Mutations in a nanobody designed against a bacterial protein

The target is a bacterial gamma-butyrobetaine hydroxylase-like N-terminal domain-containing protein.

Target sequence: MSFWDRIKPTERPLSATEAETSADGLHLRLLWEDGLKTDTSAQHLRQQCPCAGCVDEWTNKRTLDASQVPASLRITQVQPVGNYALSFVFSDGHSTGIYPWKLLRELTQPRG

Starting nanobody, numbered sequentially: EVQLVESGGGLVQAGGSLRLSCVASGITVSESNVAWYRQPPGNERDWVATIGPHIIIRADSVKGRFTVSRDNAKNTLYLQMNSLEPEDTATYYCWDEGNNIWGQGTLVTVSS

Structure prediction before any mutation:
Amino acid sequence: MSFWDRIKPTERPLSATEAETSADGLHLRLLWEDGLKTDTSAQHLRQQCPCAGCVDEWTNKRTLDASQVPASLRITQVQPVGNYALSFVFSDGHSTGIYPWKLLRELTQPRG
Amino acid sequence: EVQLVESGGGLVQAGGSLRLSCVASGITVSESNVAWYRQPPGNERDWVATIGPHIIIRADSVKGRFTVSRDNAKNTLYLQMNSLEPEDTATYYCWDEGNNIWGQGTLVTVSS
Repeated sequence: MSFWDRIKPTERPLSATEAETSADGLHLRLLWEDGLKTDTSAQHLRQQCPCAGCVDEWTNKRTLDASQVPASLRITQVQPVGNYALSFVFSDGHSTGIYPWKLLRELTQPRG
Repeated sequence: EVQLVESGGGLVQAGGSLRLSCVASGITVSESNVAWYRQPPGNERDWVATIGPHIIIRADSVKGRFTVSRDNAKNTLYLQMNSLEPEDTATYYCWDEGNNIWGQGTLVTVSS
């Protein structure tokens, strides 16, 4: 399956308009353009990092052992990537994940 | 040539407010990811906030006391700092992510 097969026209991409980390760095808080406010732990974000070091691009299986991510992991920096994603620097030095808005929204709303 | 020029620093009493400006040339701030960092005396630069074309991102270490904004007509980024504490004493820099260009900084000194 190619990248292009997964791209579909969207009616209106949802994105966050504000983001902040908690004072201890343990949480990311987002305000979305539809008014939703979300809170996601740094641990959860790190466990779900989509980069090639954490997810095999051919199998889409997670190579990172989620149990090895401590609850004390902090976010030390947040940066936008273009207009479509955020990236993070974590206290373990990891910074290679690019989190598109759809992924960020899914991580704060467990899917059934 | 990309240039960023900070201004608005100075000596202020604890509890006071300052508004810092970062005037940009060679980039369009409304289309750029531009950030505020600060460097306390004897310490490394710390990320404070980033403003992108559609999102504002803040480190919550300043407990909501700092607000980032921009004026697209003046191609200028602002940092409004309220309820200043001595721990906010630092040289404040703006940074353009796309070109990796720093301003020369503006010194903020908060006295008790």

All structures and binding effects described here are computed, and none has been tested experimentally.

Trial 1. With N33M/I55H, predicted affinity falls far below that of the starting nanobody, the initial working design. Originally, binder N33 in CDR1 rests against target P80, while I55 in CDR2 lies against target A16, T17, E18, P80 and W101. The variant cannot be placed reliably on the target. A polar imidazole may suit this partly hydrophobic patch poorly, although either mutation could be responsible.

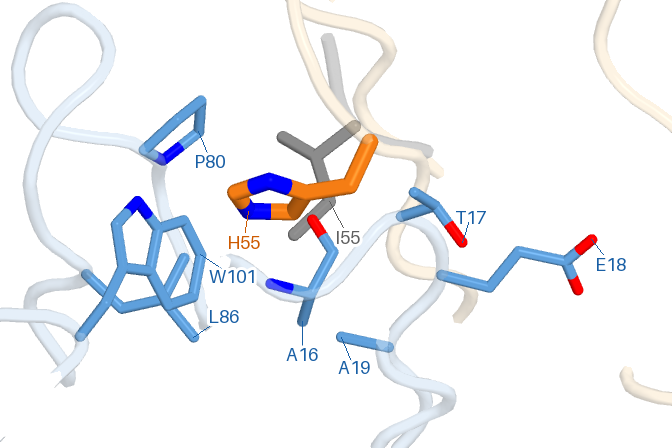
I55H overlaid on the earlier pose near target A16, T17, P80 and W101, with the old side chain gray, the new one orange and target residues blue. Each close-up shows one of several predicted models, with close polar atoms joined by dashes; the discussion ignores those that don't recur across predictions.

Trial 2. I55Y/I56L is expected to reduce affinity greatly. In the working design, the backbone of I56 hydrogen-bonds to that of target strand residues T17 and A19. No dependable complex emerges after mutation. Tyrosine may be too bulky for the space beside target W101, and leucine, though able to make the same backbone bonds, favors an extended strand less than isoleucine does.

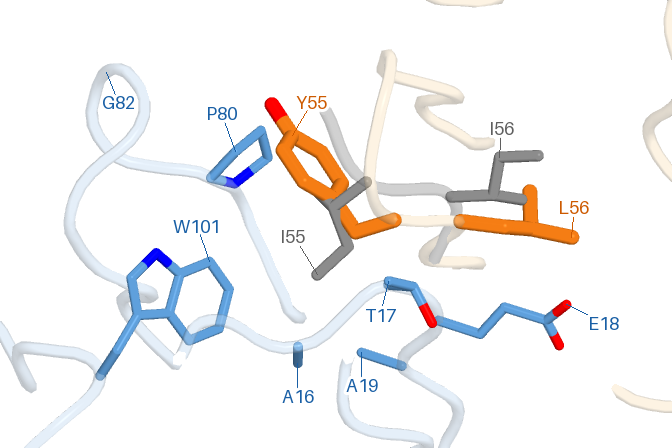
I55Y/I56L with target T17, A19, P80 and W101.

Trial 3. The I57E/R58H variant scores far below the working design. Binder I57 sits among target A19, V78, Q79 and P80, while R58 forms salt bridges with target E18 and E20 and backbone hydrogen bonds with A19 and T21. The new contacts are uncertain, but placing a carboxylate in nonpolar surroundings and giving up the arginine charge are both plausible costs.

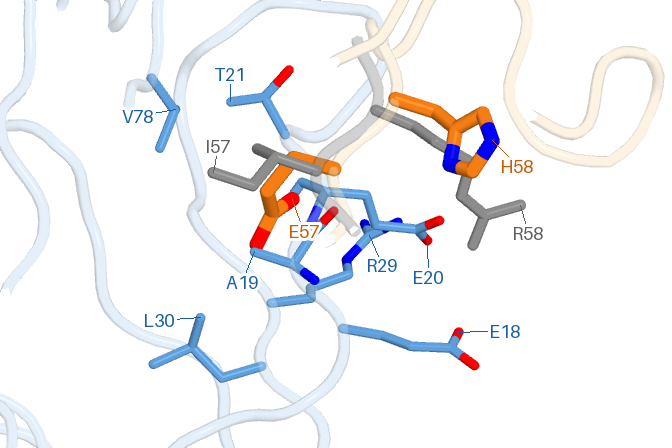
I57E/R58H overlaid on the earlier pose, with target E18, A19, E20 and V78.

Trial 4. Predicted binding is reduced by N33S/I57L. Where the binder's asparagine lay against target P80, the shorter serine only grazes Q79 and P80. Leucine keeps the isoleucine's target neighbors, A19, V78, Q79 and P80. Looser packing at position 33 may explain the decline, though the mutations are not separated here.

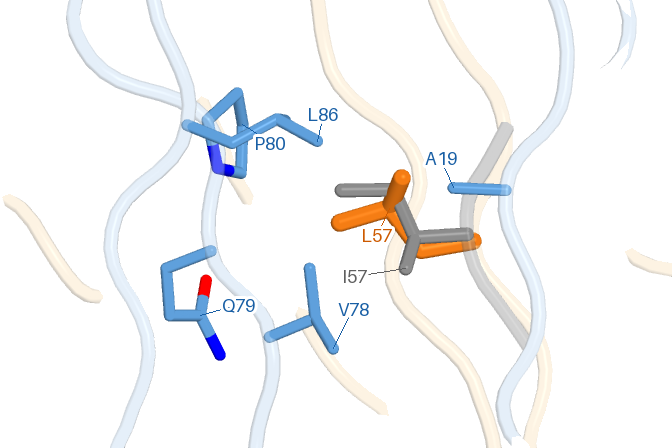
I57L among target A19, V78, Q79 and P80.

Trial 5. N33S/I55V lowers predicted affinity sharply. Both original side chains contact target P80, and the variant has no well-defined binding mode. Valine keeps the branching of isoleucine but is a carbon shorter, so it may underfill the patch near target W101, compounding any loss from the serine.

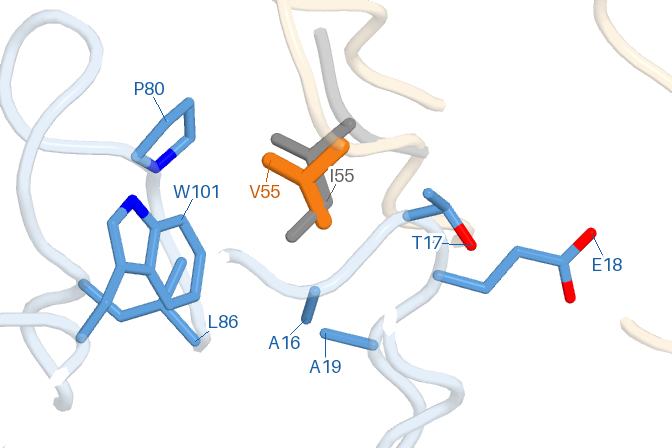
I55V beside target A16, T17, P80 and W101.

Trial 6. For T50D/I57Y, predicted binding is greatly reduced. Binder T50 hydrogen-bonds to target Q79 and lies against Q79 and P80, which I57 also contacts. The model cannot settle on a placement for the variant. Aspartate may bring a poorly compensated charge into the interface, and tyrosine may crowd target A19 and V78.

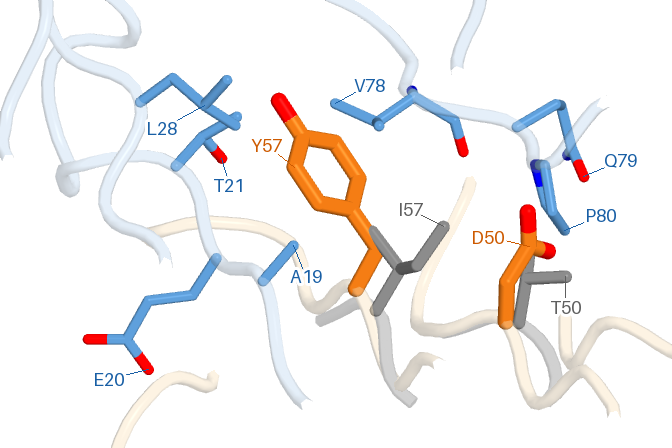
T50D/I57Y overlaid on the earlier pose, with target A19, V78, Q79 and P80.

Trial 7. With V34L/H54K, predicted affinity rises, and this variant becomes the working design. Binder position 34 has no persistent target contact with either side chain. H54 rested on target N83, whereas lysine only brushes A16 and T17, and binder I55 loses its packing against target P80. These contacts do not explain the gain. Added positive charge near an acidic target strand, or better packing within the nanobody, might contribute.

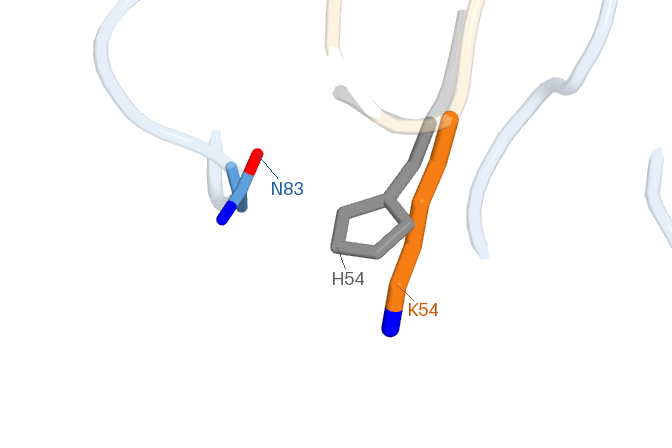
H54K with target N83.

Trial 8. A59D/W95H is expected to enhance affinity, and both mutations are carried forward. Aspartate turns a marginal contact with target T21 into a hydrogen bond. In CDR3, histidine gives up the tryptophan's faint contact with target Q79, and binder T50 also loses its hydrogen bond to Q79. The new bond could help, but so could removing a large, little-used hydrophobic side chain.

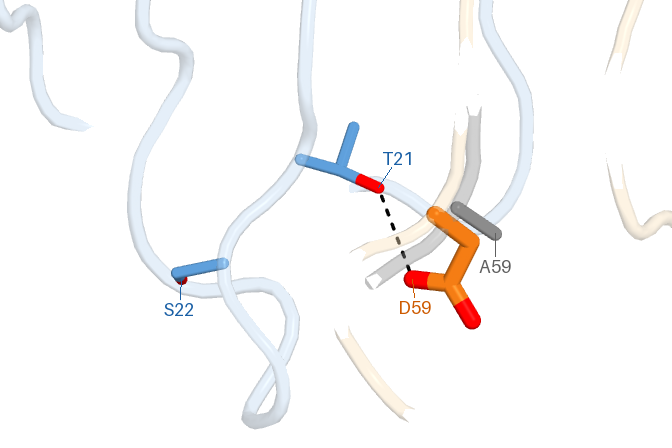
A59D beside target T21 and S22.

Trial 9. T50Y/I56G scores far below the working design. Beforehand, binder T50 lies against target P80 and I56 pairs with the backbone of target T17 and A19. Afterward, the arrangement of the complex is unresolved. Glycine may make the pairing segment too flexible, and tyrosine may not fit where threonine did.

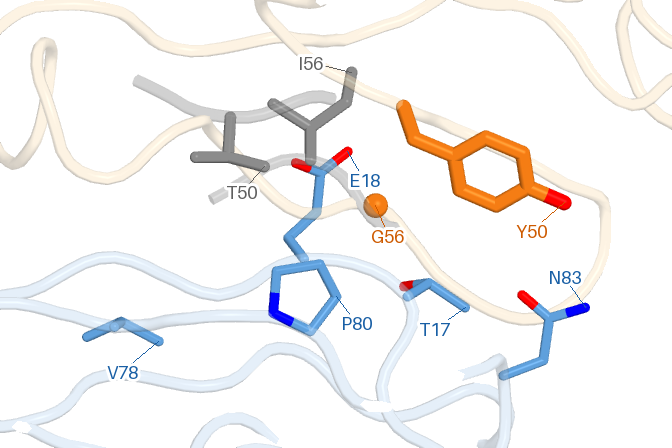
T50Y/I56G with target T17, E18, V78 and P80.

Trial 10. Predicted binding is improved by G52A/I57L, which joins the working design. Alanine adds a light contact with target P80, and leucine retains the packing against A19, V78 and P80, while binder N33 and T50 lose their close contact with that proline. Alanine may help by stiffening CDR2. Since I57L also appears in the decline of trial 4, its partner mutation or the surrounding sequence probably matters.

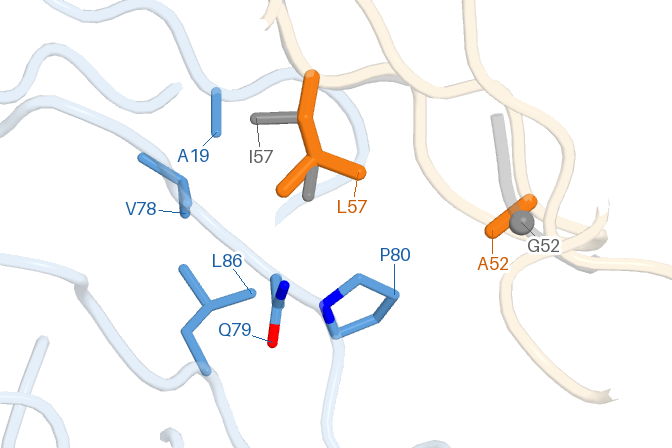
G52A/I57L near target A19, V78 and P80.

Trial 11. With K54R/L57D, predicted affinity falls steeply. Binder K54 only skims target A16, T17 and N83, whereas L57 nestles against A19, V78 and P80. The variant yields no trustworthy geometry. Because arginine preserves the charge at a peripheral position, the likelier cause is aspartate at a hydrophobic site.

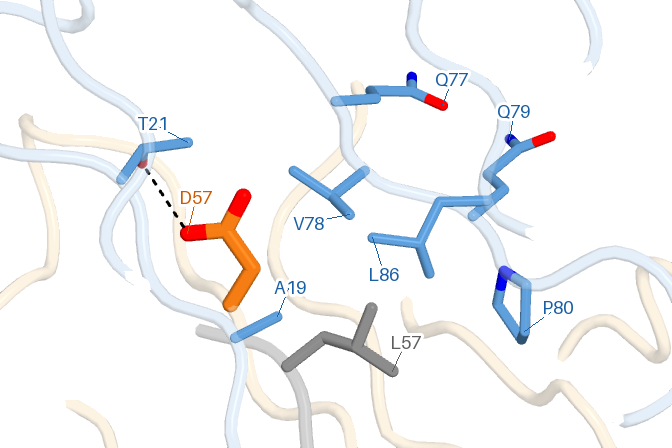
L57D among target A19, V78 and P80.

Trial 12. N33D/D59A leaves predicted binding essentially unchanged and is not adopted. Binder residue 33 stays in marginal contact with target P80, and alanine reduces the hydrogen bond with target T21 to a light touch. That bond therefore seems dispensable, unless N33D offsets its loss.

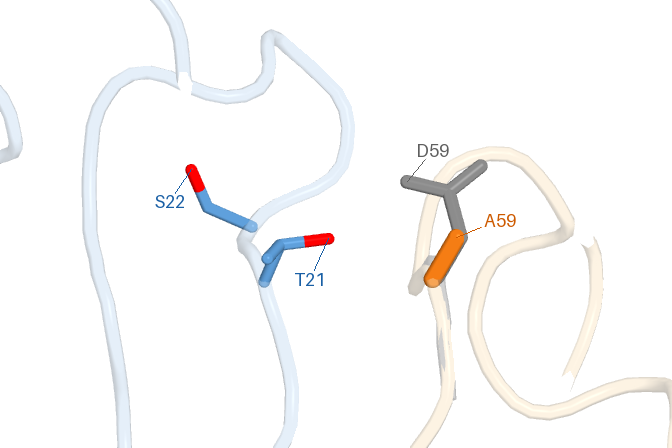
D59A beside target T21 and S22.

Trial 13. K54T/D59N scores about level with the working design, which is retained. Threonine, like lysine, grazes target A16, T17 and N83. Asparagine exchanges the hydrogen bond to target T21 for loose contacts with T21, S22 and T76. Neither original charge appears essential, although removing them together preserves net charge and could mask opposing effects.

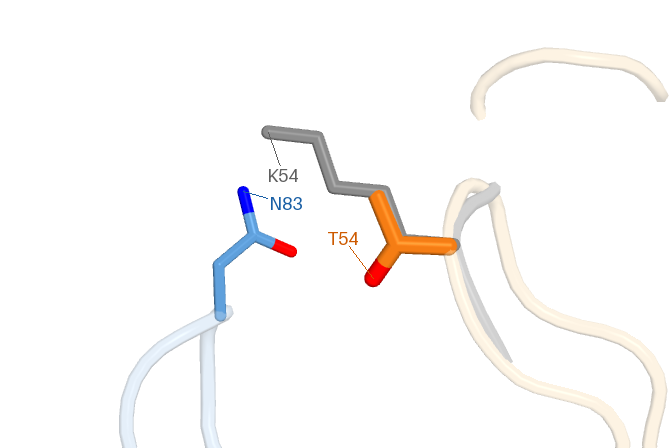
K54T with target N83.

Trial 14. A large drop in predicted affinity follows I55Y/D59H. In the working design, I55 lies against target A16, T17, E18 and W101, and D59 bonds to target T21; the variant's contacts cannot be assigned. Position 59 has accepted other residues and I55Y also features in trial 2, so crowding by tyrosine is the more likely explanation.

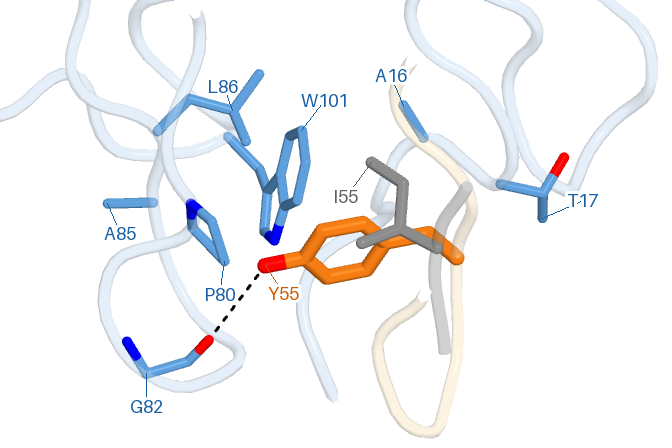
I55Y near target A16, T17, P80 and W101.

Trial 15. A52I/I56Q is expected to reduce affinity substantially. Binder A52 just reaches target P80, and I56 makes backbone bonds to target T17 and A19. No reliable docking remains after mutation. Isoleucine may be too large for position 52, while glutamine removes the β-branching that may hold position 56 extended.

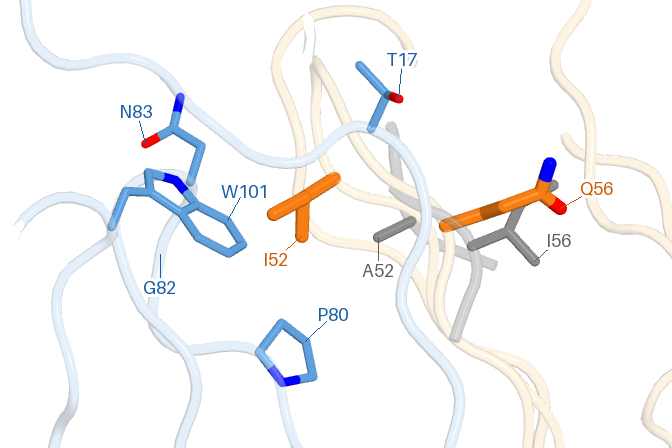
A52I/I56Q with target T17, P80 and N83.

Trial 16. For L57Q/E97F, predicted binding is strongly reduced. Binder L57 covers target A19, V78 and P80, while E97 in CDR3 makes only glancing contact with Q77 and Q79. The variant's orientation is uncertain. Together with trials 3 and 11, this suggests that position 57 disfavors polar groups even when uncharged, though phenylalanine may also contribute.

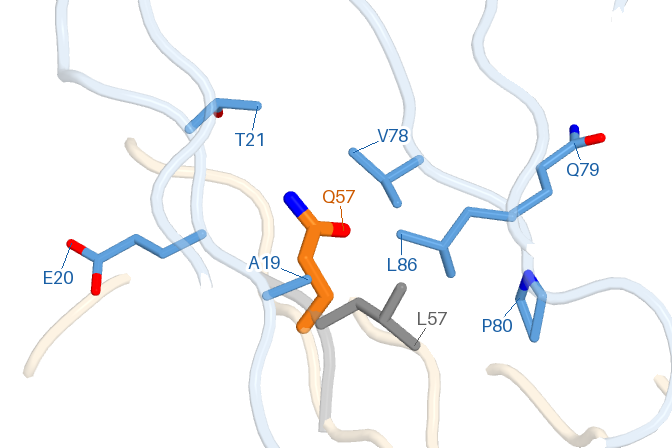
L57Q among target A19, V78 and P80.

Trial 17. I56L/R58V scores far below the working design, and no clear bound structure emerges. Both binder positions originally pair with the target backbone, at T17, A19 and T21. Valine cannot reproduce the arginine's salt bridges to target E18 and E20, a plausible reason for the loss. I56L, also present in trial 2, may add a cost of its own.

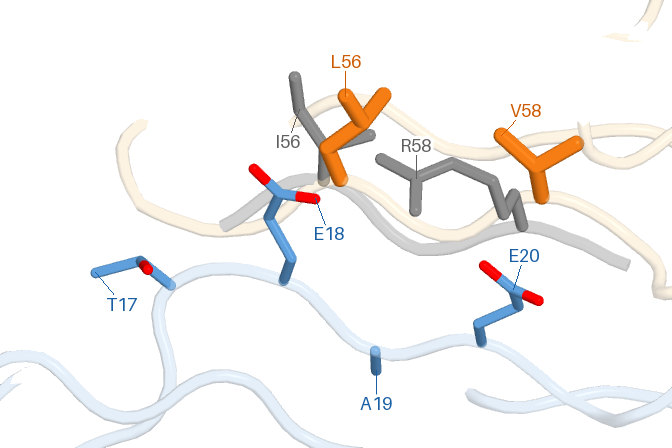
I56L/R58V overlaid on the earlier pose, with target T17, E18, A19 and E20.

Trial 18. With D59A/E97Q, predicted affinity holds roughly steady, and the working design is kept. Alanine again forfeits the hydrogen bond to target T21. Glutamine gains one to the backbone of target P80, and binder N33 and T50 settle back against that proline. These changes may cancel, or each may matter little.

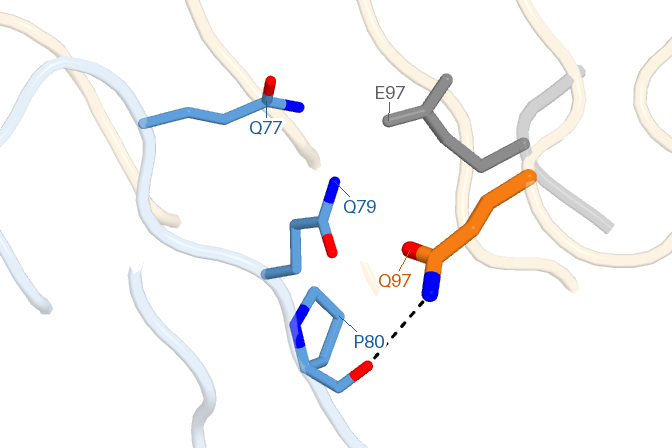
E97Q near target Q77, Q79 and P80.

The best design overall comes from trial 10 and carries V34L/G52A/H54K/I57L/A59D/W95H. Its predicted binding is much improved over the start, and its interface is modeled with confidence.

Final sequence: EVQLVESGGGLVQAGGSLRLSCVASGITVSESNLAWYRQPPGNERDWVATIAPKIILRDDSVKGRFTVSRDNAKNTLYLQMNSLEPEDTATYYCHDEGNNIWGQGTLVTVSS

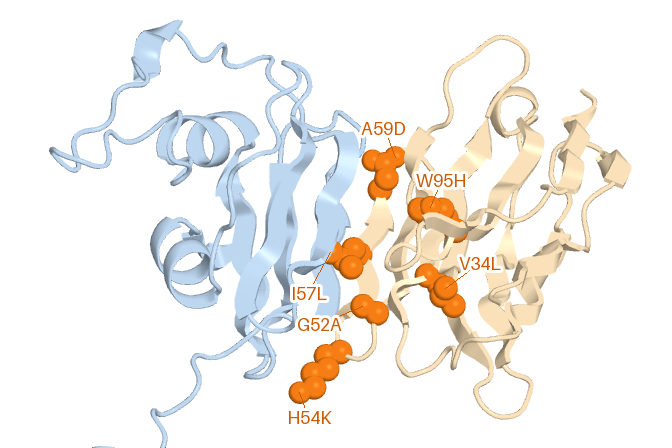
The final complex, with the target pale blue, the binder pale orange and side chains that differ from the start as orange spheres.

The predictions favor a binder whose CDR2 runs along the target strand from T17 to T21, held by backbone hydrogen bonds from binder I56, R58 and the adjoining framework residue D60. Medium-sized aliphatic side chains support this pairing: isoleucine at 55 against target A16, T17, E18 and W101, and leucine or isoleucine at 57 against A19, V78 and P80. Arginine at 58 complements target E18 and E20. Binder D60 forms a salt bridge with target R29 despite lying near the like-charged E20, while framework Y37 hydrogen-bonds to target Q77 and framework W47 covers Q77 and V78. No trial tests these framework positions.

Binder positions 54 and 59 appear more permissive, 33 accepts aspartate and 97 glutamine, and 52 seems best kept small. The changes to avoid are polar or aromatic residues at 57 and replacement of I55, I56 or R58. Every large predicted loss includes at least one of these, although the paired mutations leave each individual contribution an inference.